# Editing a nanobody against a HicA family toxin

Target sequence: MPKIYTPKQVLSKFKKLGFVEDRQSGSHKILFHPQTQARAVIPVHIKELPKGTFAAILRESKITKKEFERV

Starting nanobody sequence: EVQLVESGGGTVQPGGSLRLSCEVSGTDDEILAMGWDRQAPGKQRELVATIPVYISINYADSVKGRFAISRDKDKNTVYLEMNNLKPEDTAVYYCDVILYDPEDDEAYMSWGQGTQVTVSS

Predicted structure:
């Protein structure tokens, strides 16, 4: 079942997956996983993430949807 | 304060084996991942293996099939079984941990002082 996530929800889940906030770059927050060096770039000035944008976040960060939903 | 205590390093001949251990103590914060990095002389620190709680285990390509990471969550201890060791595995090996601070809703990293592994040819 597709679910729509907010930037706040995605940020919180990535932190519980072990991603650490690097800094905010304009309209985006940049997180990275300190052990794997994977990066997540999350837009924060929108109310809801479009599904394509959410899929791109997961792909760039190398997090599967199953892993994301565990937290 | 978070403390990481590493053990098991040493000197071995090529083809030998070592088992590294690291115990995390001094915190009630949730452990999100444990892992091992290494730094050889004149080289940058590089990932060896990580065992995250919610993400798949990951290995550097150079150690796949030879090294195995495992965890004993009852003791907050991570292990690295190193087999078929090669001279290029010579490095200081660092234990690291990612923890979750629920008060600040932040993940953070801590790491140990390192243990020397030397594979002499």
């Amino acid at each position: 079942m597709p679910k729509i996530y907010t930037p706040k929800q995605v940020l919180s889940k990535f932190k519980k997956l072990g991603f650490v906030e690097d800094r905010q770059s304009g309209s985006h927050k940049i997180l990275f996983h300190p052990q794997t060096q994977a990066r997540a770039v999350i837009p924060v000035h929108i109310k809801e993430l479009p599904k394509g944008t959410f899929a791109a976040i997961l792909r760039e960060s190398k997090i599967t949807k199953k892993e994301f939903e565990r937290v | 304060e978070v403390q990481l205590v590493e053990s098991g390093g040493g000197t071995v001949q090529p083809g030998g084996s070592l088992r590294l251990s690291c115990e995390v103590s001094g915190t009630d914060d949730e452990i999100l991942a444990m892992g091992w990095d290494r730094q050889a002389p004149g080289k940058q620190r590089e990932l060896v293996a990580t065992i995250p709680v919610y993400i798949s285990i990951n290995y550097a390509d150079s150690v796949k099939g030879r090294f195995a990471i495992s965890r004993d969550k009852d003791k907050n201890t991570v292990y690295l079984e190193m087999n078929n060791l090669k001279p290029e595995d010579t490095a200081v090996y660092y234990c690291d941990v990612i923890l979750y601070d629920p008060e600040d809703d932040e993940a953070y990293m801590s790491w140990g002082q390192g243990t020397q592994v030397t594979v002499s040819s």

The target is a type II toxin-antitoxin system HicA family toxin from Candidatus Daviesbacteria, possibly a single domain of it. The site includes helical residues K15, K16, L17, E67 and R70, strand residues V20, E21 and H33, and loop residues G18, F19, P34, Q35, T36, I63 and V71. The binder is numbered sequentially along its chain, with no antibody numbering scheme.

All structures and binding outcomes here are computed, not measured, and may be mistaken. Each step edits the running best, initially the starting nanobody, and is compared with it.

## The CDR loops across the site

What happens when the binder takes L32F in CDR1 and Y54D in CDR2? The pair ranks far worse. L32 originally packs against target K16 and G18, while Y54 rests on target R70 and V71 and makes a backbone hydrogen bond with R70. The variant has no reliable pose. Phenylalanine adds bulk and aspartate replaces a broad ring with a small charged group, but their effects cannot be separated here.

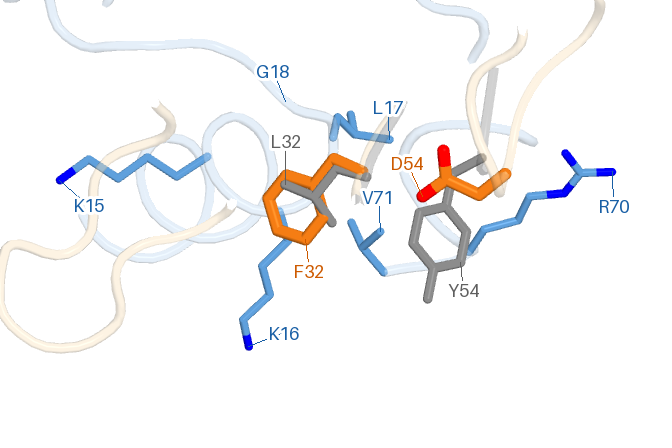
L32F and Y54D laid onto the earlier pose near target K16, G18, R70 and V71, with old side chains gray, new ones orange and target residues blue. Here and below, any dashes link polar atoms that lie close in one sampled model; a bond that most other predictions lack is treated as absent in the text.

How does Y54M fare on its own? It ranks worse, and its placement is uncertain. Methionine is hydrophobic and retains the backbone atoms, so the likely difference is shape: a flexible chain may cover target R70 and V71 less well than tyrosine's flat ring.

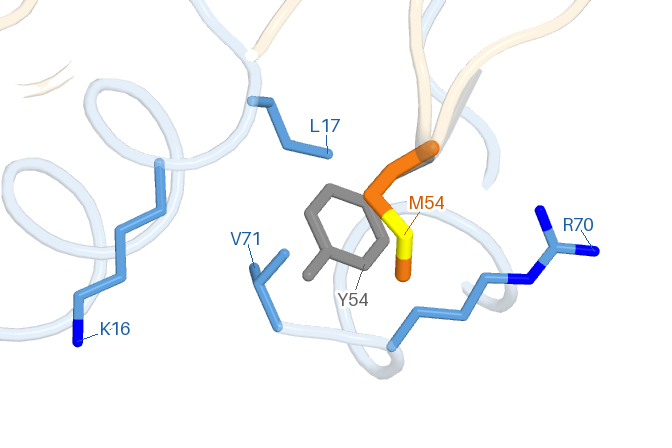
Y54M beside target L17, R70 and V71.

What does G35R do in CDR1? The result is a predicted loss. Binder G35 only grazes target Q35, whereas arginine packs against it and hydrogen-bonds to the backbone of target P34. Binder M34 and D96 also gain backbone hydrogen bonds with Q35, but binder T50 loses its bond to that residue. The new contacts apparently do not repay disturbing the existing arrangement.

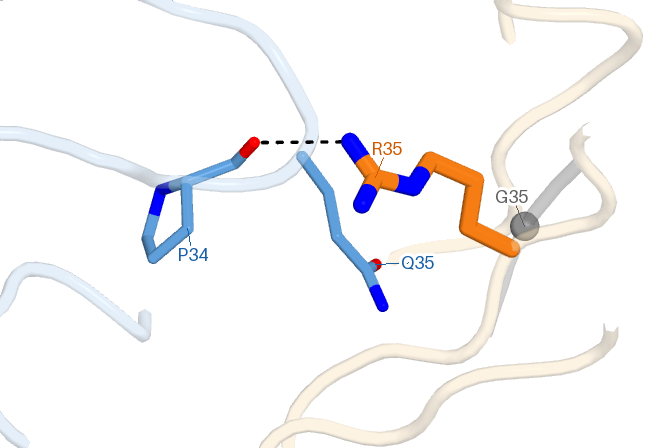
Binder G35R beside target P34 and Q35.

How does CDR3 respond to Y100I? The design ranks far worse. Y100 lies against target K16, and with isoleucine no dependable pose emerges. An aromatic face can shelter the hydrocarbon stretch of a lysine, which a shorter, branched side chain may fail to reach.

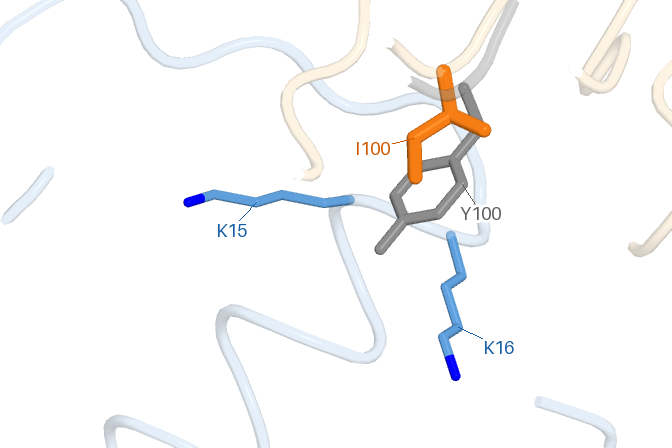
Y100I near target K15 and K16.

What follows from T50Y in CDR2? This edit ranks worse. T50 both packs against target Q35 and hydrogen-bonds to it. Tyrosine keeps the packing and extends it to target T36, while binder L47 picks up target Q37, but the hydrogen bond disappears. Tyrosine's hydroxyl probably sits too far out to stand in for threonine's.

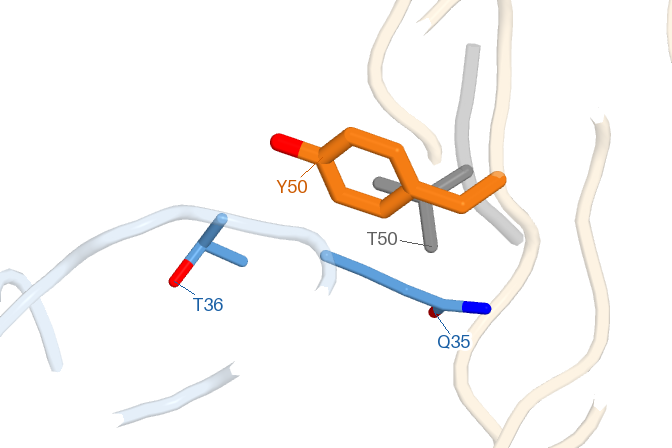
T50Y beside target Q35 and T36.

What is the effect of I55G, also in CDR2? It brings a large predicted loss. I55 nestles against target L17, I63 and E67, and the glycine variant cannot be placed with confidence. Removing the side chain plausibly leaves a largely hydrophobic patch uncovered and loosens the loop.

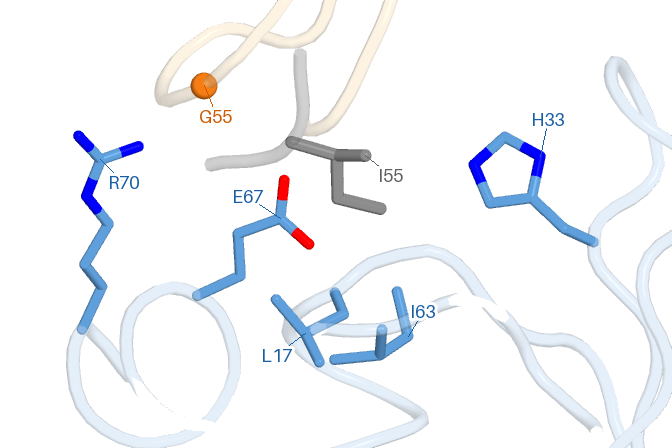
I55G laid onto the earlier pose near target L17, I63 and E67.

Where does A107Y in CDR3 leave the design? It ranks far worse. A107 packs against target G18, where the lack of a side chain allows a close approach to the backbone. The tyrosine variant has no trustworthy pose, so crowding is a reasonable but unconfirmed explanation.

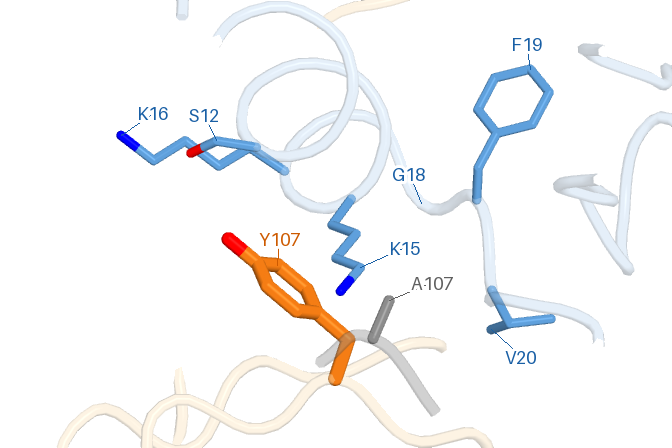
A107Y near target K15, G18 and F19.

## Around target Q35 and T36

How does T50I compare with the running best, still the starting design? It ranks worse. Isoleucine is branched like threonine and still packs against target Q35, but it has no hydroxyl and makes no hydrogen bond. Both replacements at this position keep packing and lose that bond, suggesting that the small polar group matters.

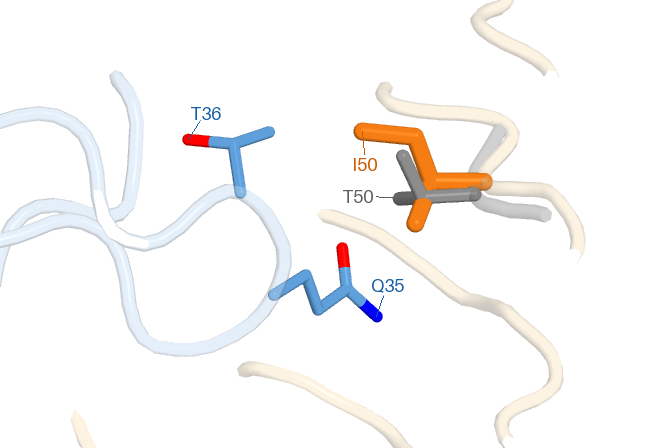
T50I beside target Q35 and T36.

What comes of binder G35M? Another predicted loss follows. Methionine turns glycine's faint touch on target Q35 into packing, but binder D96 loses its hydrogen bond to Q35. As with arginine, filling this space seems to disrupt a neighbour's polar contact.

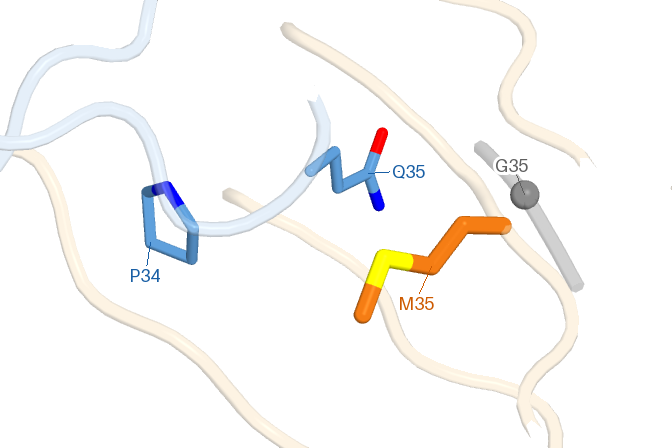
Binder G35M beside target P34 and Q35.

And what of G35Y at the same binder position? It ranks far worse. Glycine's marginal contact with target Q35 gives way to a model too uncertain to interpret. Charged, hydrophobic and aromatic replacements all lose here, which suggests that glycine's value lies in leaving room.

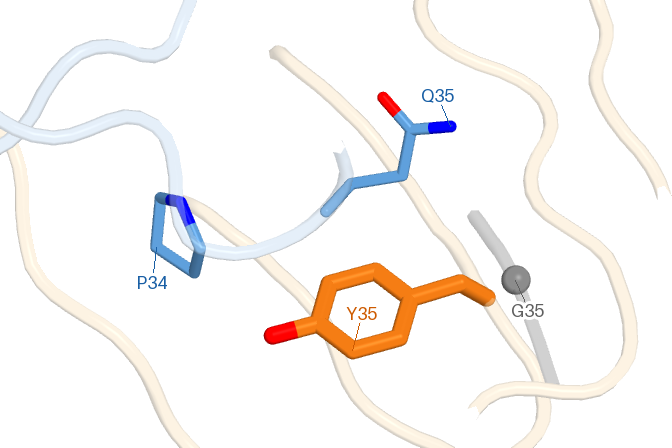
Binder G35Y near target P34 and Q35.

What changes with N58K in CDR2? The design ranks better and becomes the running best. N58 has no persistent contact with the target, while lysine packs against target T36 and hydrogen-bonds to its backbone. Its length probably lets it reach the loop from the side without crowding Q35. The edit is carried forward.

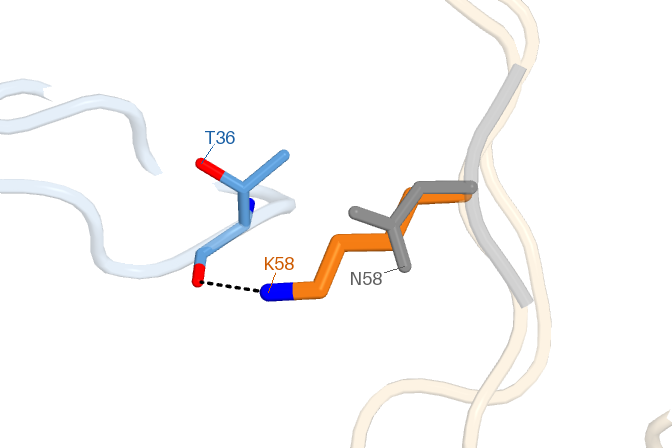
N58K beside target T36.

How do K58Y in CDR2 and D96I in CDR3 fare together? They give a large predicted loss. Tyrosine gives up lysine's packing and hydrogen bond at target T36 and finds no steady substitute. In the running best, D96 bonds to target Q35 through both side-chain and backbone interactions, while isoleucine only brushes it. Both positions lose their hold on this loop, so neither edit can be blamed alone.

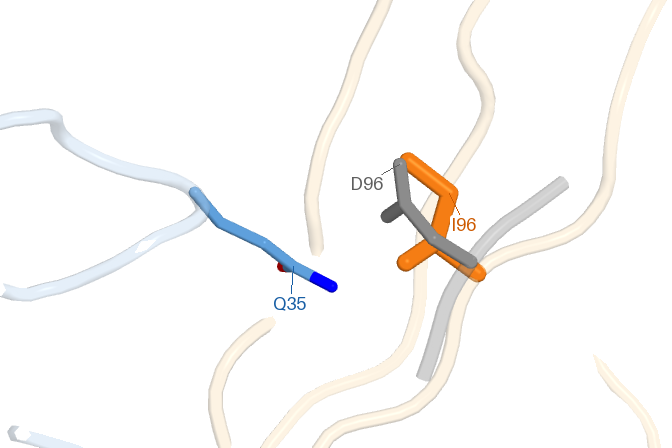
D96I beside target Q35.

## Binder positions 32, 57 and 96

What does L32Y do in CDR1? It ranks far worse. Leucine fits against target K16 and G18, but tyrosine yields no convincing pose. A rigid ring may be too bulky for this close approach, a reading consistent with the earlier pair containing L32F.

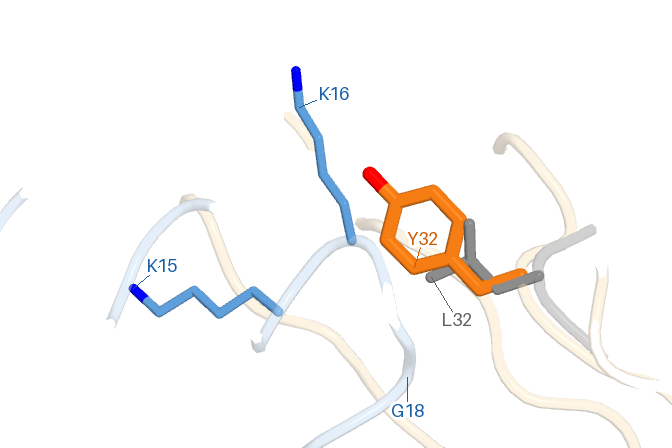
L32Y near target K15, K16 and G18.

How does the design respond to D96N? It ranks about the same, and the edit is not kept. Asparagine retains a hydrogen bond to target Q35, although the backbone bond seen with aspartate is absent. A polar group of this size appears to serve with or without a negative charge.

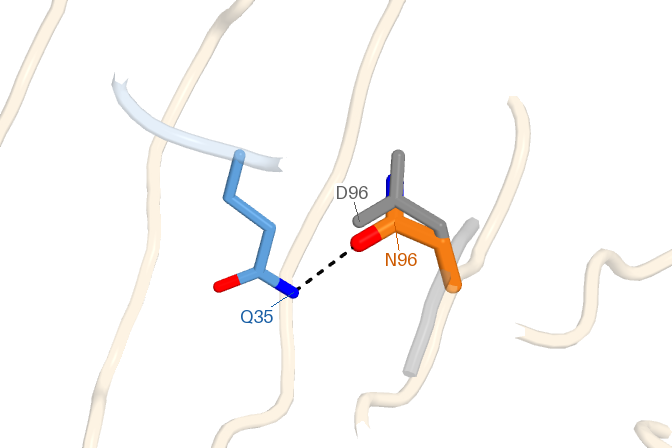
D96N beside target Q35.

What difference does I57T make in CDR2? The ranking is essentially unchanged, so I57 stays. Neither isoleucine nor threonine touches the target consistently, which probably explains why the change in polarity matters so little.

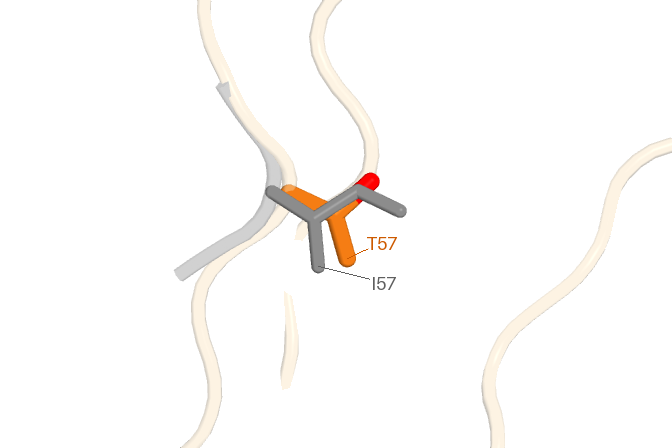
I57T, with no target residue close enough to be drawn.

What happens with D96Y? The predicted loss is large. Aspartate hydrogen-bonds to target Q35, while the tyrosine variant has no well-defined pose. Since asparagine is tolerated, lost charge is an unlikely cause. The ring more plausibly exceeds the space that a short polar side chain fits.

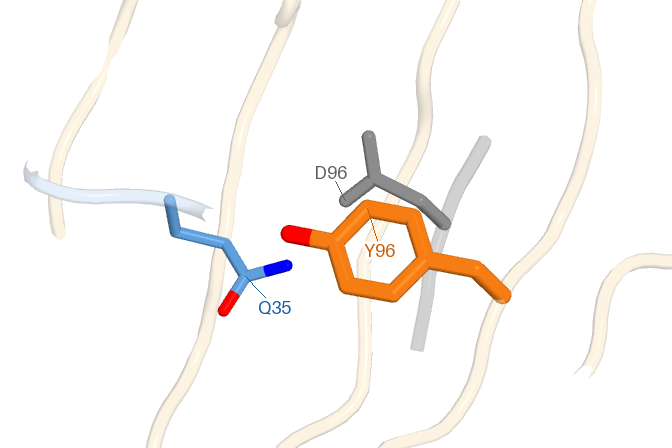
D96Y near target Q35.

## CDR3 and the surface from target K15 to Q35

How does D105E fare in CDR3? It gives a predicted gain and joins N58K in the running best. Aspartate skims target S12, K15 and K16, and glutamate skims only K15, so its own contacts do not explain the gain. Binder Y100 and E106, however, both gain packing against K15. The longer side chain may help the loop settle there while preserving its negative charge near the lysines.

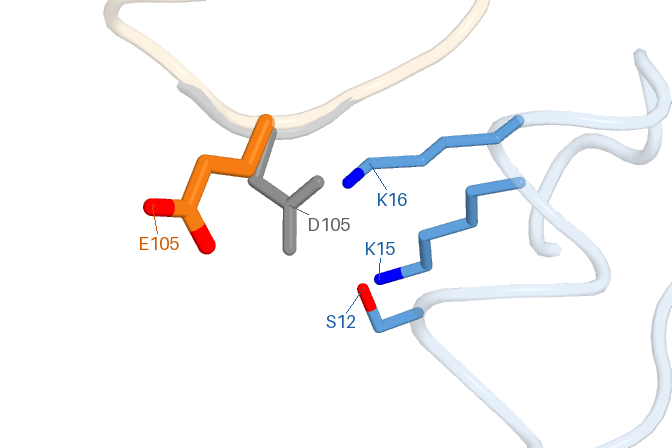
D105E near target S12, K15 and K16.

What results from combining binder G35Y with Y100W? The combination ranks far worse. Before the edits, G35 lies just within reach of target Q35 and Y100 packs against target K15 and K16. Afterwards the pose is unreliable. G35Y already causes a large predicted loss alone, so this step says little about tryptophan at position 100.

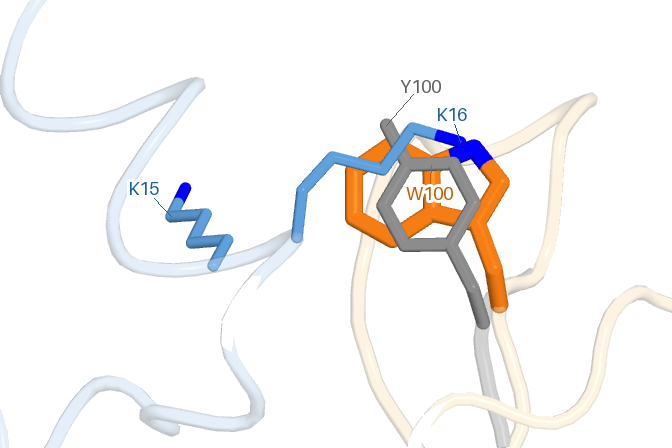
Y100W near target K15 and K16.

What do D96N and M109H do together in CDR3? The pair ranks better, and both edits enter the running best. D96 has a hydrogen bond to target Q35 at this stage, and asparagine keeps it while adding a backbone bond. Histidine packs against target P34 as methionine does, and its flat ring may suit proline's. Meanwhile, binder K58 loses its bond to the backbone of target T36. D96N alone is neutral in an earlier design, which hints at a role for histidine, but M109H is never tested separately.

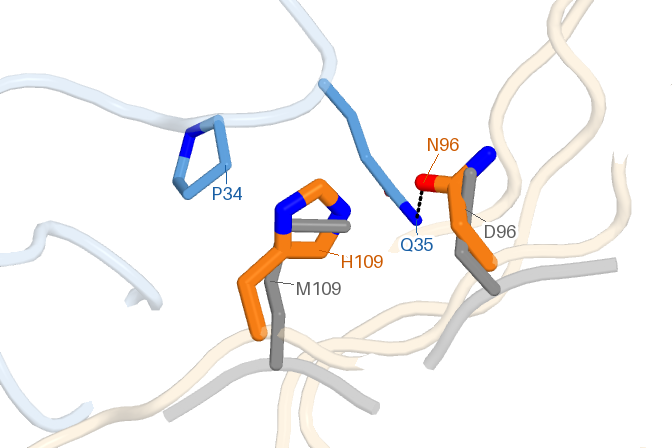
D96N and M109H beside target P34 and Q35.

## The whole interface

The overall best carries N58K, D96N, D105E and M109H. It ranks far better than the start, and its interface is predicted with confidence.

Final nanobody sequence: EVQLVESGGGTVQPGGSLRLSCEVSGTDDEILAMGWDRQAPGKQRELVATIPVYISIKYADSVKGRFAISRDKDKNTVYLEMNNLKPEDTAVYYCNVILYDPEDEEAYHSWGQGTQVTVSS

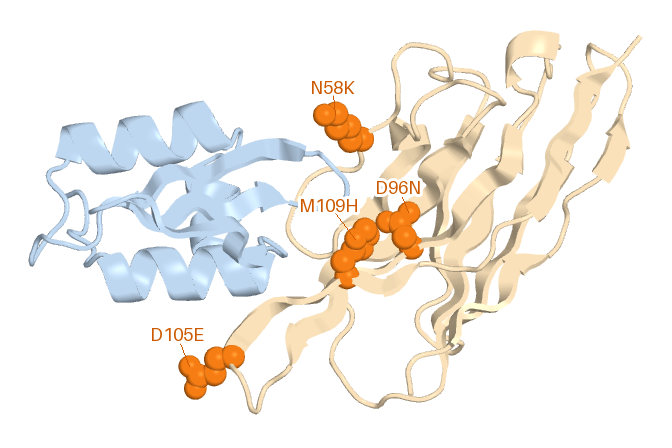
The final complex, with the target pale blue, the binder pale orange and side chains that differ from the start shown as orange spheres.

Around target Q35, the predictions favor small polar partners with room to form hydrogen bonds: threonine at binder position 50, asparagine or aspartate at 96, and glycine at 35. Binder L47 and I98 also pack against Q35, though neither is tested by an edit. Just beyond them, the long side chain of binder K58 reaches target T36, and H109 rests on target P34.

On the patch formed by target L17, I63, R70 and V71, the predictions favor an aromatic residue at binder position 54 and a hydrophobic one at 55. Next to them, the unedited binder S56 hydrogen-bonds to target E67.

Along target K15, K16 and G18, they favor leucine at binder position 32, tyrosine at 100, a small residue at 107 and glutamate at 105. Binder E106 forms a salt bridge with K15, although it also lies near the like charge of target E21.

The changes to avoid, by these predictions, are bulky side chains at binder positions 32, 35, 96 and 107, loss of the ring at 54 or 100, and removal of the side chain at 55. Extra packing around target Q35 is not favored when it costs an existing hydrogen bond to that residue.